The target, a protein kinase domain-containing protein from bony vertebrates (possibly just one domain of it): MTDKGCVKIADFGLARTYGMPPKPMTPKVVTLWYRAPELLLGMMTQTTSIDMWAAGCILAELLAHKPLLPGTSEIHQIDLIVQLLGTPNENIWPGFSKLPLATQYTLRKQPYNNLKHRFPWLSEAGLRLLNFLFMYDPKKR

The starting design, a 64-residue minibinder: GFSEDELDEIAEEIVEYIKDNGKRILREAGDDDDDDDVDDVVKYRVRVIRYLARILRRYFRSLQ

Predicted complex (target, then binder):
């Protein structure tokens, strides 16, 4: 079966939660907060996994009434991800340590996935969905 | 993965949360003299959740 049915969510700019009816956004300025970790670490391949990460960020923002990962730089953005999900490693993300910027950055060392603490009221099914959308390995997303 | 029924149940759980908390939080913050604005914010967020649910259903179907 050829893969021709990939869902693109490039129009998620319309789904942003500014609390107003949808209106056009300047698309170039605001993608950092929704950028998947593989892009932040220098992976060159674009897949639907990038869109799934962004969907998770938007969903969490709707739930919390504020951006989940409001980074101010690419380094800060990956640090916020690590604070939320824990430090990636080869067990959960095979090939992670060979990504271009993974060899250059010194990532915070913290072992805990904090999604449950951020959304303690969420059902197990809802938490399982968020954990899926935020898996580090893009092949598993 | 996720079945379509599971995704629908998750979406409705989130919709109910947004409806229950959006109105109460804004009312308790002292901006409750305009309940129509609260309802519009809630309706917008519900629409976005249902849009995301459609995208996710299509995605998980494509993995089958």
């Amino acid at each position: 079966m050829t893969d021709k049915g990939c869902v693109k969510i490039a129009d998620f700019g319309l789904a942003r939660t500014y609390g107003m009816p949808p209106k056009p956004m300047t698309p170039k300025v605001v993608t950092l907060w929704y950028r998947a970790p593989e892009l932040l670490l220098g992976m060159m391949t674009q897949t639907t996994s990038i869109d799934m990460w962004a969907a998770g960020c938007i969903l969490a923002e709707l739930l919390a009434h504020k951006p989940l990962l409001p980074g101010t730089s690419e380094i800060h953005q990956i640090d916020l991800i690590v604070q939320l999900l824990g430090t990636p490693n080869e067990n959960i993300w095979p090939g992670f340590s060979k990504l271009p910027l993974a060899t250059q950055y010194t990532l915070r060392k913290q072992p805990y996935n904090n999604l449950k603490h951020r959304f303690p009221w969420l059902s197990e099914a809802g938490l399982r969905l968020l954990n899926f959308l935020f898996m580090y390995d893009p092949k598993k997303r | 993965g996720f079945s379509e029924d599971e995704l629908d149940e998750i979406a409705e759980e989130i919709v109910e949360y947004i409806k229950d908390n959006g109105k109460r939080i804004l009312r308790e913050a002292g901006d409750d003299d305009d309940d129509d604005d609260v309802d519009d914010v809630v309706k917008y967020r519900v629409r976005v959740i249902r849009y995301l649910a459609r995208i996710l259903r299509r995605y998980f179907r494509s993995l089958q």

The site on the target is mostly helical. It includes a greasy surface around Met52, Ile58, Leu59, Leu62, Leu63, Leu129 and Phe132, along with the polar His65, Ser123, Arg128 and Arg141. The binder lays two helices and its opening loop against it. Every structure and outcome here is computed, and no affinity has been measured. Each trial edits the binder, starting from the best design so far.

## Trial 1

Q: Does a variant with Gly1 to Trp, Tyr44 to Met, Tyr59 to Asp and Phe60 to Met outperform the starting design?

A: No, it is predicted to bind far worse, with no reliable placement on the target. In the starting design, Tyr59 and Phe60 both lean on the target's Phe132. Removing both rings and adding a charge beside that greasy patch may be the cause, though four edits share the blame.

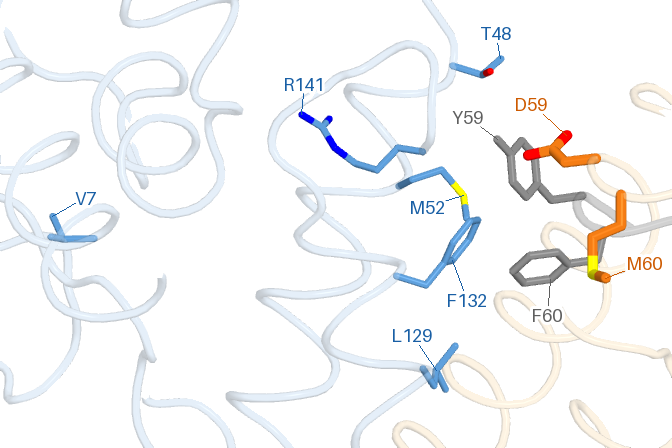
Tyr59 to Asp and Phe60 to Met near the target's Met52, Leu129 and Phe132, with old side chains gray, new ones orange and target residues blue. Here and below, any dashes link polar atoms that lie close in one sampled model; a bond that most other predictions lack is treated as absent in the text.

## Trial 2

Q: If you tried Gly22 to Thr, Tyr44 to Arg, Val48 to Met and Tyr59 to His, what would you anticipate?

A: A predicted improvement, and all four edits are carried forward. On the second helix, Val48 reaches only the target's Leu62, whereas the longer Met also reaches Gly13 and Ile58. Thr22 newly meets the target's His65, and Arg44 only grazes the surface. His59 gives up the target's Phe132 but keeps Met52 and the hydrogen bond to Arg141's backbone. Fuller packing is a plausible explanation.

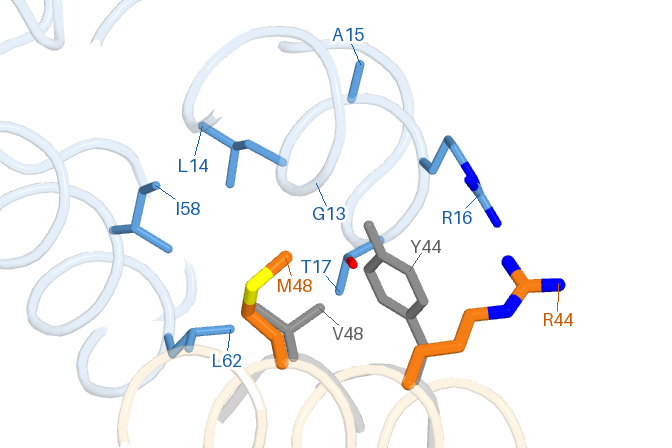
Val48 to Met and Tyr44 to Arg with the target's Gly13, Arg16, Thr17, Ile58 and Leu62.

## Trial 3

Q: Is a variant with Met48 to Thr and His59 to Asn better, worse or the same as the best design so far?

A: Far worse, by prediction. The short, polar Thr48 retains only the target's Leu62. Asn59 still touches the target's Met52 but loses the hydrogen bond to Arg141. Both side chains seem too short for the jobs they inherit.

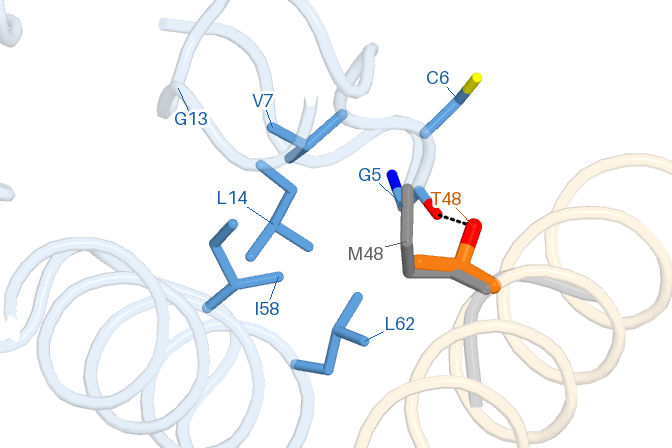
Met48 to Thr with the target's Gly13, Ile58 and Leu62.

## Trial 4

Q: Is Phe2 to Glu with Phe60 to Met an upgrade or a downgrade?

A: A predicted downgrade. From the opening loop, Phe2 covers the target's Arg128, Leu129 and Phe132. Glu finds no lasting contact, even though its charge might suit an arginine, and Gly1's backbone hydrogen bond to that Arg128 disappears. Met60 keeps the target's Phe132 but loses Leu129. New contacts from Glu13 and His59 apparently cannot replace the rings.

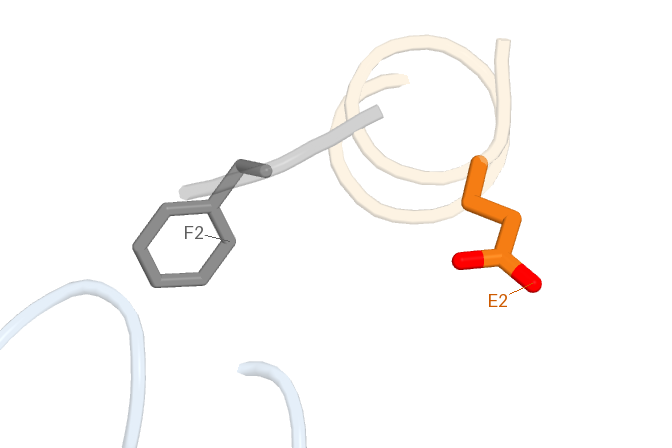
Phe2 to Glu, with the old binder laid onto the new pose and no target residue close enough to draw.

## Trial 5

Q: A colleague thinks Leu7 to Pro, Glu13 to Tyr, His59 to Asp and Leu63 to Phe together weaken binding. Is that true?

A: Yes, the prediction is far worse, and no trustworthy complex emerges. Leu7 normally rests against the target's Leu129, and proline, which lacks a backbone NH, may disrupt the first helix there. Asp59 also appeared in trial 1, but neither trial isolates it.

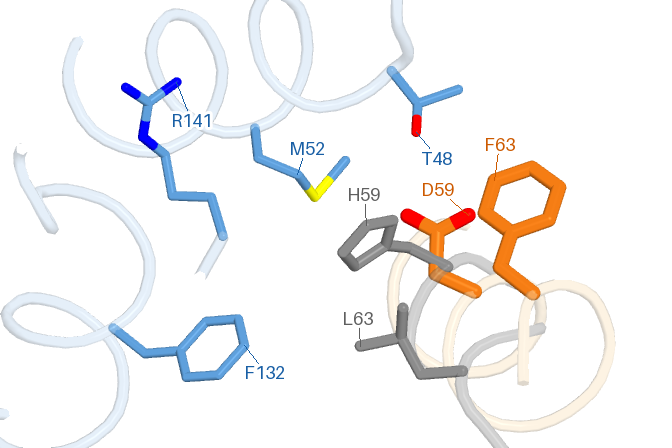
His59 to Asp and Leu63 to Phe, laid onto the earlier design's pose, near the target's Met52, Phe132 and Arg141.

## Trial 6

Q: Is binding impaired by Phe2 to Leu with Glu6 to Gln?

A: Yes, modelled binding is impaired. Leu2 still meets the target's Arg128 and Leu129 but falls short of Phe132. Neutral Gln6 cannot make Glu6's salt bridge to that arginine, and Gly1's hydrogen bond goes too. The binder's hold on this end of the site appears to loosen.

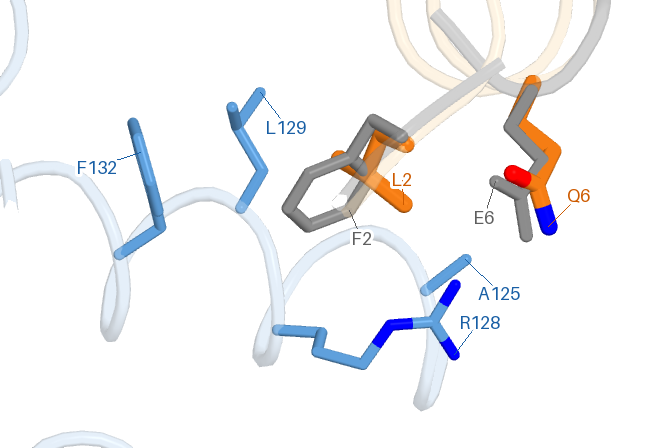
Phe2 to Leu and Glu6 to Gln with the target's Arg128, Leu129 and Phe132.

## Trial 7

Q: Does Ile10 to Leu with Ile14 to Pro outperform the best design so far?

A: No, it is predicted to underperform badly, without a dependable pose. Before the edits, Ile10 lies against the target's Ala125, Gly126 and Leu129, and Ile14 against Leu59 and Leu63. Leucine is a mild substitution, so a proline in the middle of the first helix is the likelier culprit.

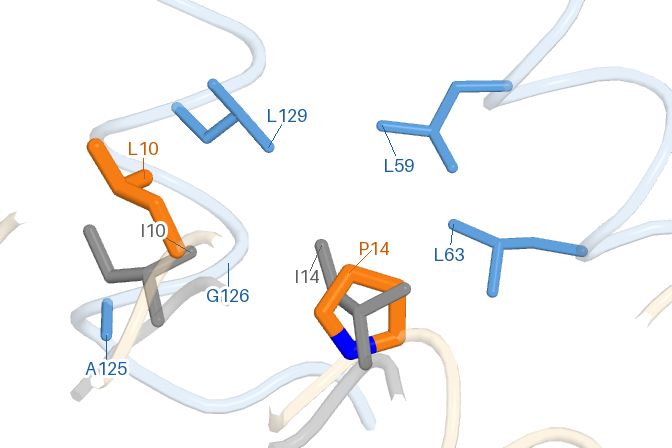
Ile10 to Leu and Ile14 to Pro with the target's Leu59, Leu63, Ala125, Gly126 and Leu129.

## Trial 8

Q: What would you anticipate from Ile18 to Val with Arg45 to Lys?

A: A predicted improvement, and both edits are kept. Lys45 leaves the target's Tyr18 but preserves the contacts with Leu62 and His65, and it adds a hydrogen bond to Leu62's backbone. Its flexible amine may reach that carbonyl more readily than arginine's broad tip. Val18, like Ile, only brushes the target's Leu62, while Glu13 settles closer to the target's Ser123.

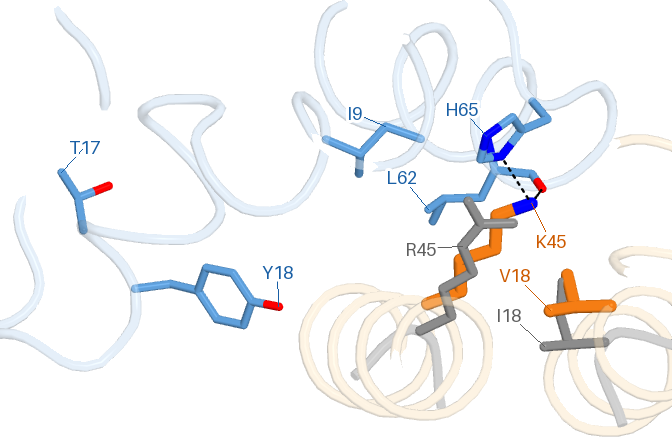
Arg45 to Lys and Ile18 to Val with the target's Tyr18, Leu62 and His65.

## Trial 9

Q: Is Val41 to Pro with Met48 to Ile better, worse or the same?

A: Worse, in the prediction. Ile48 keeps the target's Leu62 and trades Tyr18 for Thr17. Pro41 loses a faint touch on the target's His65, and Lys45's hydrogen bond to the target backbone vanishes. Either the branched Ile or the rigid proline could be unsettling the second helix.

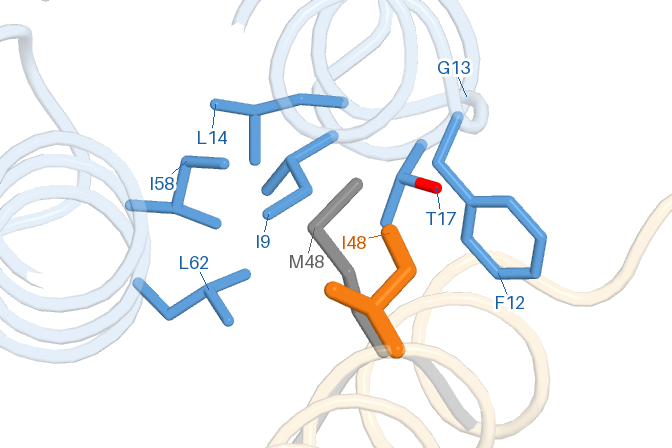
Met48 to Ile with the target's Thr17, Ile58 and Leu62.

## Trial 10

Q: Is Glu13 to Leu with Val41 to Phe an upgrade or a downgrade?

A: A large predicted downgrade. Leu cannot make Glu13's hydrogen bonds to the target's Ser123, and Phe41 finds no stable partner. The binder shifts, and both Gly1 and Lys45 lose a hydrogen bond. The damage spans the interface, so the losses at position 13 may be only part of it.

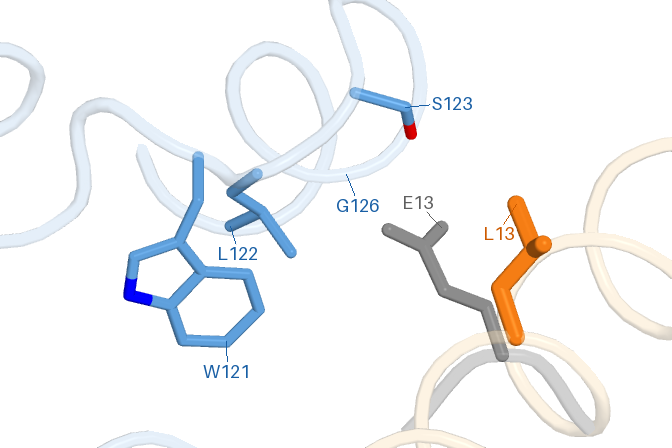
Glu13 to Leu with the target's Trp121, Leu122 and Ser123.

## Trial 11

Q: My colleague expects poorer binding from Glu6 to Arg, Ile10 to Arg, Lys45 to Leu and Tyr51 to Val. Do you agree?

A: Yes, predicted binding is far poorer, and no convincing pose is found. Arg6 would face the target's Arg128 with a like charge, Arg10 would put a charge beside its Leu129, and Leu45 cannot supply lysine's hydrogen bonds. Any of these could matter. Tyr51 has no regular target contact to lose.

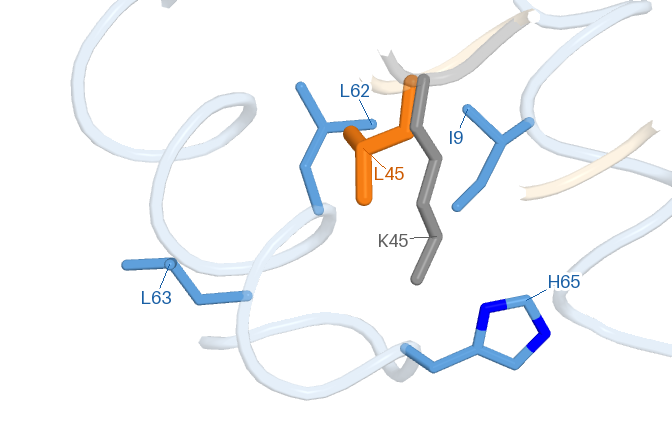
Lys45 to Leu, laid onto the earlier design's pose, near the target's Leu62 and His65.

## Trial 12

Q: Is binding impaired by Glu13 to Asp with Asp31 to Arg?

A: No, predicted binding is preserved, though the best design so far stays unchanged. The shorter Asp13 loses the hydrogen bonds to the target's Ser123, and Arg31, in a loop, merely skims the target's His65. Those bonds therefore look dispensable, which suggests that trial 10 involves more than their loss.

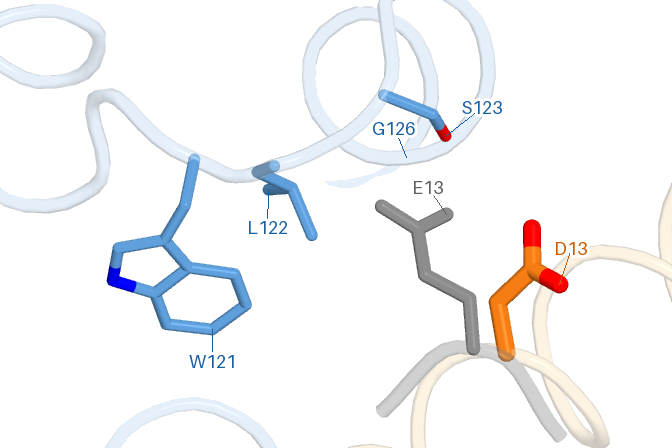
Glu13 to Asp with the target's Leu122 and Ser123.

## Trial 13

Q: Does Ile14 to Asn with Leu26 to Gln outperform the best design so far?

A: No, they are predicted to perform alike, and neither edit is kept. Asn14 still meets the target's Leu63, and Gln26 its His65, while Val18 gains contact with that same leucine. Since position 14 tolerates a polar residue here, trial 7 more likely reflects a disturbed helix than lost greasy contact.

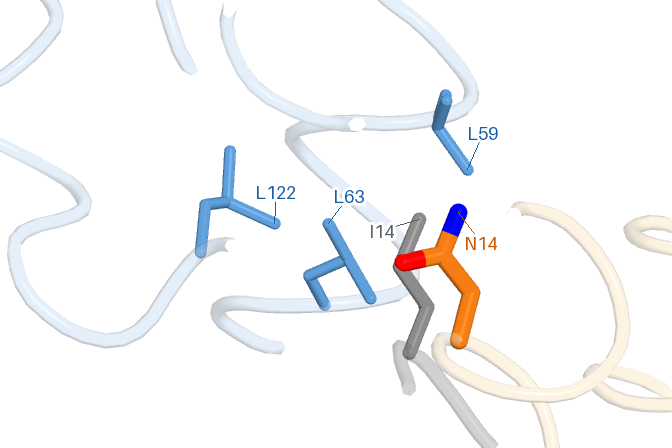
Ile14 to Asn with the target's Leu59, Leu63 and Leu122.

## Trial 14

Q: If you tried Glu6 to Arg, Ile25 to Ala, Arg44 to Lys and Leu63 to Tyr, what would you anticipate?

A: A steep predicted decline. Arg6 replaces the salt bridge with a positive charge close to the target's Arg128, and Gly1's hydrogen bond is lost. Ala25 gives up light contacts, and position 44 stays clear of the target. Tyr63 gains packing with the target's Phe132 and hydrogen bonds to the backbone of Lys140 and Arg141, but repulsion at position 6 plausibly outweighs this.

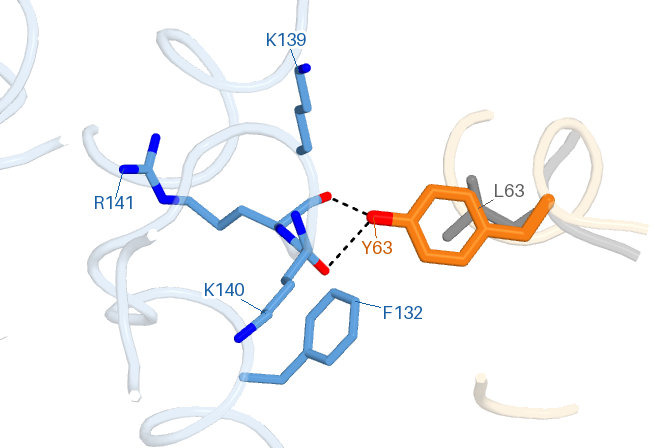
Leu63 to Tyr with the target's Phe132, Lys140 and Arg141.

## Trial 15

Q: Is Tyr17 to Ala with His59 to Tyr better, worse or the same?

A: About the same by prediction, so neither is adopted. Ala17 keeps the target's Trp121 but loses Leu63, which Val18 and Asn21 now engage as the binder shifts. Tyr59 retains the hydrogen bond to the target's Arg141 and regains Phe132. Either ring seems workable at position 59, although gains and losses may be cancelling.

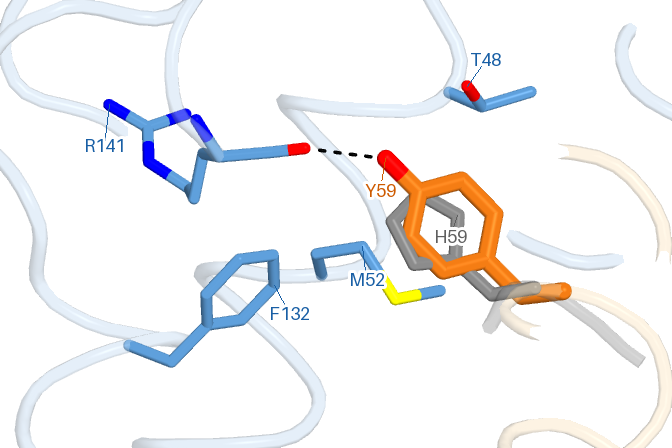
His59 to Tyr with the target's Met52, Phe132 and Arg141.

## Trial 16

Q: Is Ile10 to Met with Met48 to Val an upgrade or a downgrade?

A: A predicted downgrade. Met10 keeps the target's Ala125 and Leu129 but misses Gly126. Val48 holds only the target's Leu62, losing Tyr18. Thr, Ile and Val at position 48 have now all accompanied declines, suggesting a preference for a long, unbranched side chain, though none is tested alone.

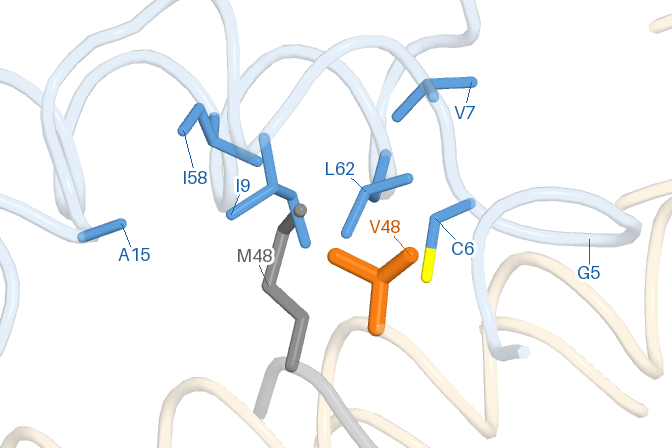
Met48 to Val with the target's Ile9, Ile58 and Leu62.

## Trial 17

Q: A colleague thinks Phe2 to Asp with Leu52 to Phe binds more poorly. What is your opinion?

A: The prediction agrees that it is worse. Asp2 abandons Phe2's contacts, much as Glu did, Gly1's hydrogen bond breaks again, and the pose moves. Phe52 meets the same target residues as Leu (Ala55, Ile58 and Leu59), so the clearer loss is at position 2, although the added bulk may contribute.

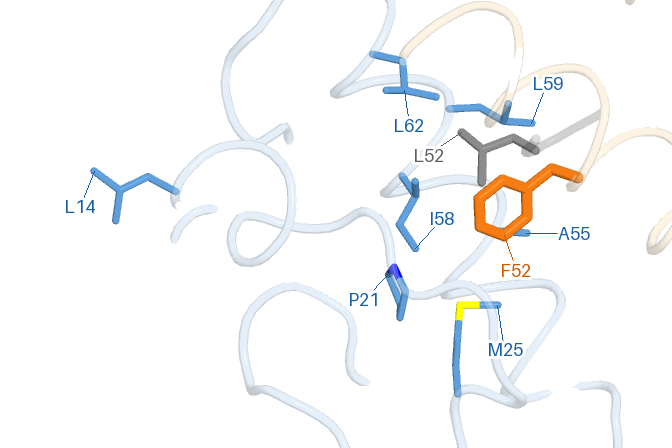
Leu52 to Phe with the target's Ala55, Ile58 and Leu59.

## Trial 18

Q: Is binding impaired by Tyr17 to Leu with Asp31 to Leu?

A: Not at all; predicted binding is enhanced, and both edits are kept. Leu17 retains the target's Leu63 and Trp121 and adds Leu122. Nearby, Val18 settles against the target's Leu62 and Leu63, and Asn21 hydrogen-bonds to Leu63's backbone, while Glu13 eases away from Ser123. A compact, greasy side chain may seat this helix better. Leu31 makes no lasting contact, but an indirect effect remains possible.

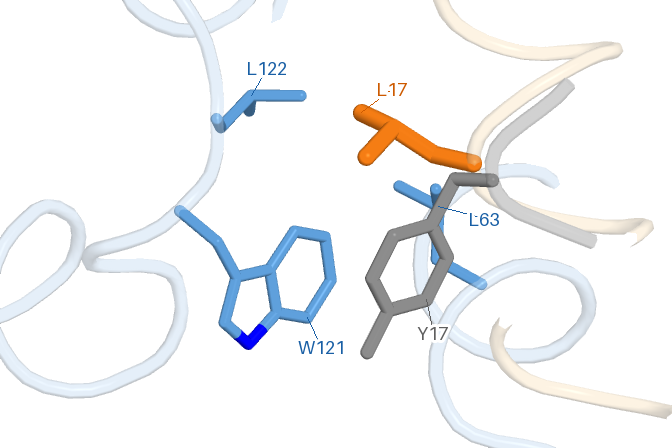
Tyr17 to Leu with the target's Leu63, Trp121 and Leu122.

## Trial 19

Q: Does Val18 to Leu with Leu52 to Phe outperform the best design so far?

A: No, it is predicted to underperform by a wide margin. Leu18 is larger than Val, yet only skims the target's Leu62 and His65. Phe52 keeps the target's Ile58 and finds Ile9, but leaves Ala55 and Leu59. Leu17 loses the target's Leu63, and Lys45 its backbone hydrogen bond. Extra bulk seems to pry a close fit apart.

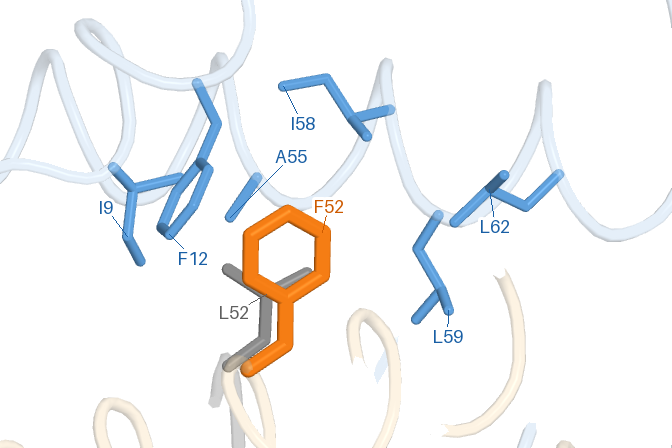
Leu52 to Phe with the target's Ile9, Ala55, Ile58 and Leu59.

## What this target wants

The best design overall comes from trial 18 and combines its edits with those of trials 2 and 8. It is predicted to bind far better than the start, with a confidently modelled interface.

The final sequence: GFSEDELDEIAEEIVELVKDNTKRILREAGLDDDDDDVDDVVKRKVRMIRYLARILRRHFRSLQ

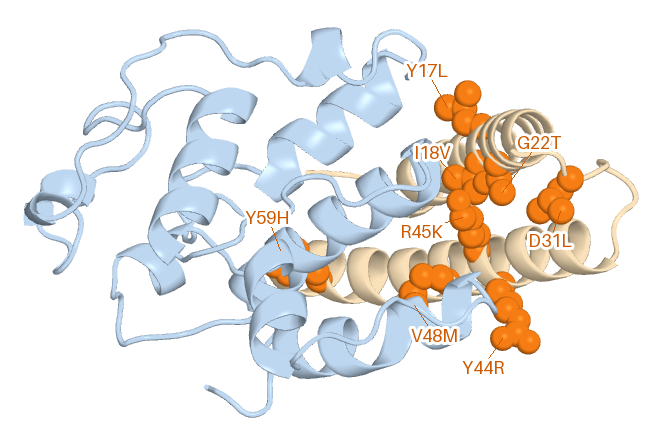
The whole final complex, with the target pale blue, the binder pale orange and side chains that differ from the start as orange spheres.

The predictions favor a greasy core of well-matched sizes. Binder Leu17 and Val18 cover the target's surface around Leu62, Leu63 and Trp121, the long Met48 reaches its Gly13 and Leu62, and Leu52 fits against its Ala55, Ile58 and Leu59. Toward the other end, binder Ile10 and Leu56 meet the target's Leu129, and the rings of Phe2 and Phe60 cover both Leu129 and Phe132.

Around that core, they favor an acid at position 6 facing the target's Arg128, Lys at 45 bonding to its His65 and Leu62 backbone, and His or Tyr at 59 reaching its Arg141 backbone. Positions 13, 14, 26 and 31 appear more forgiving.

They disfavor prolines in the helices, a positive charge at 6, loss of the ring at 2, short side chains at 48 and 59, and extra bulk at 18 and 52. Because every trial combines edits, each of these preferences is an inference.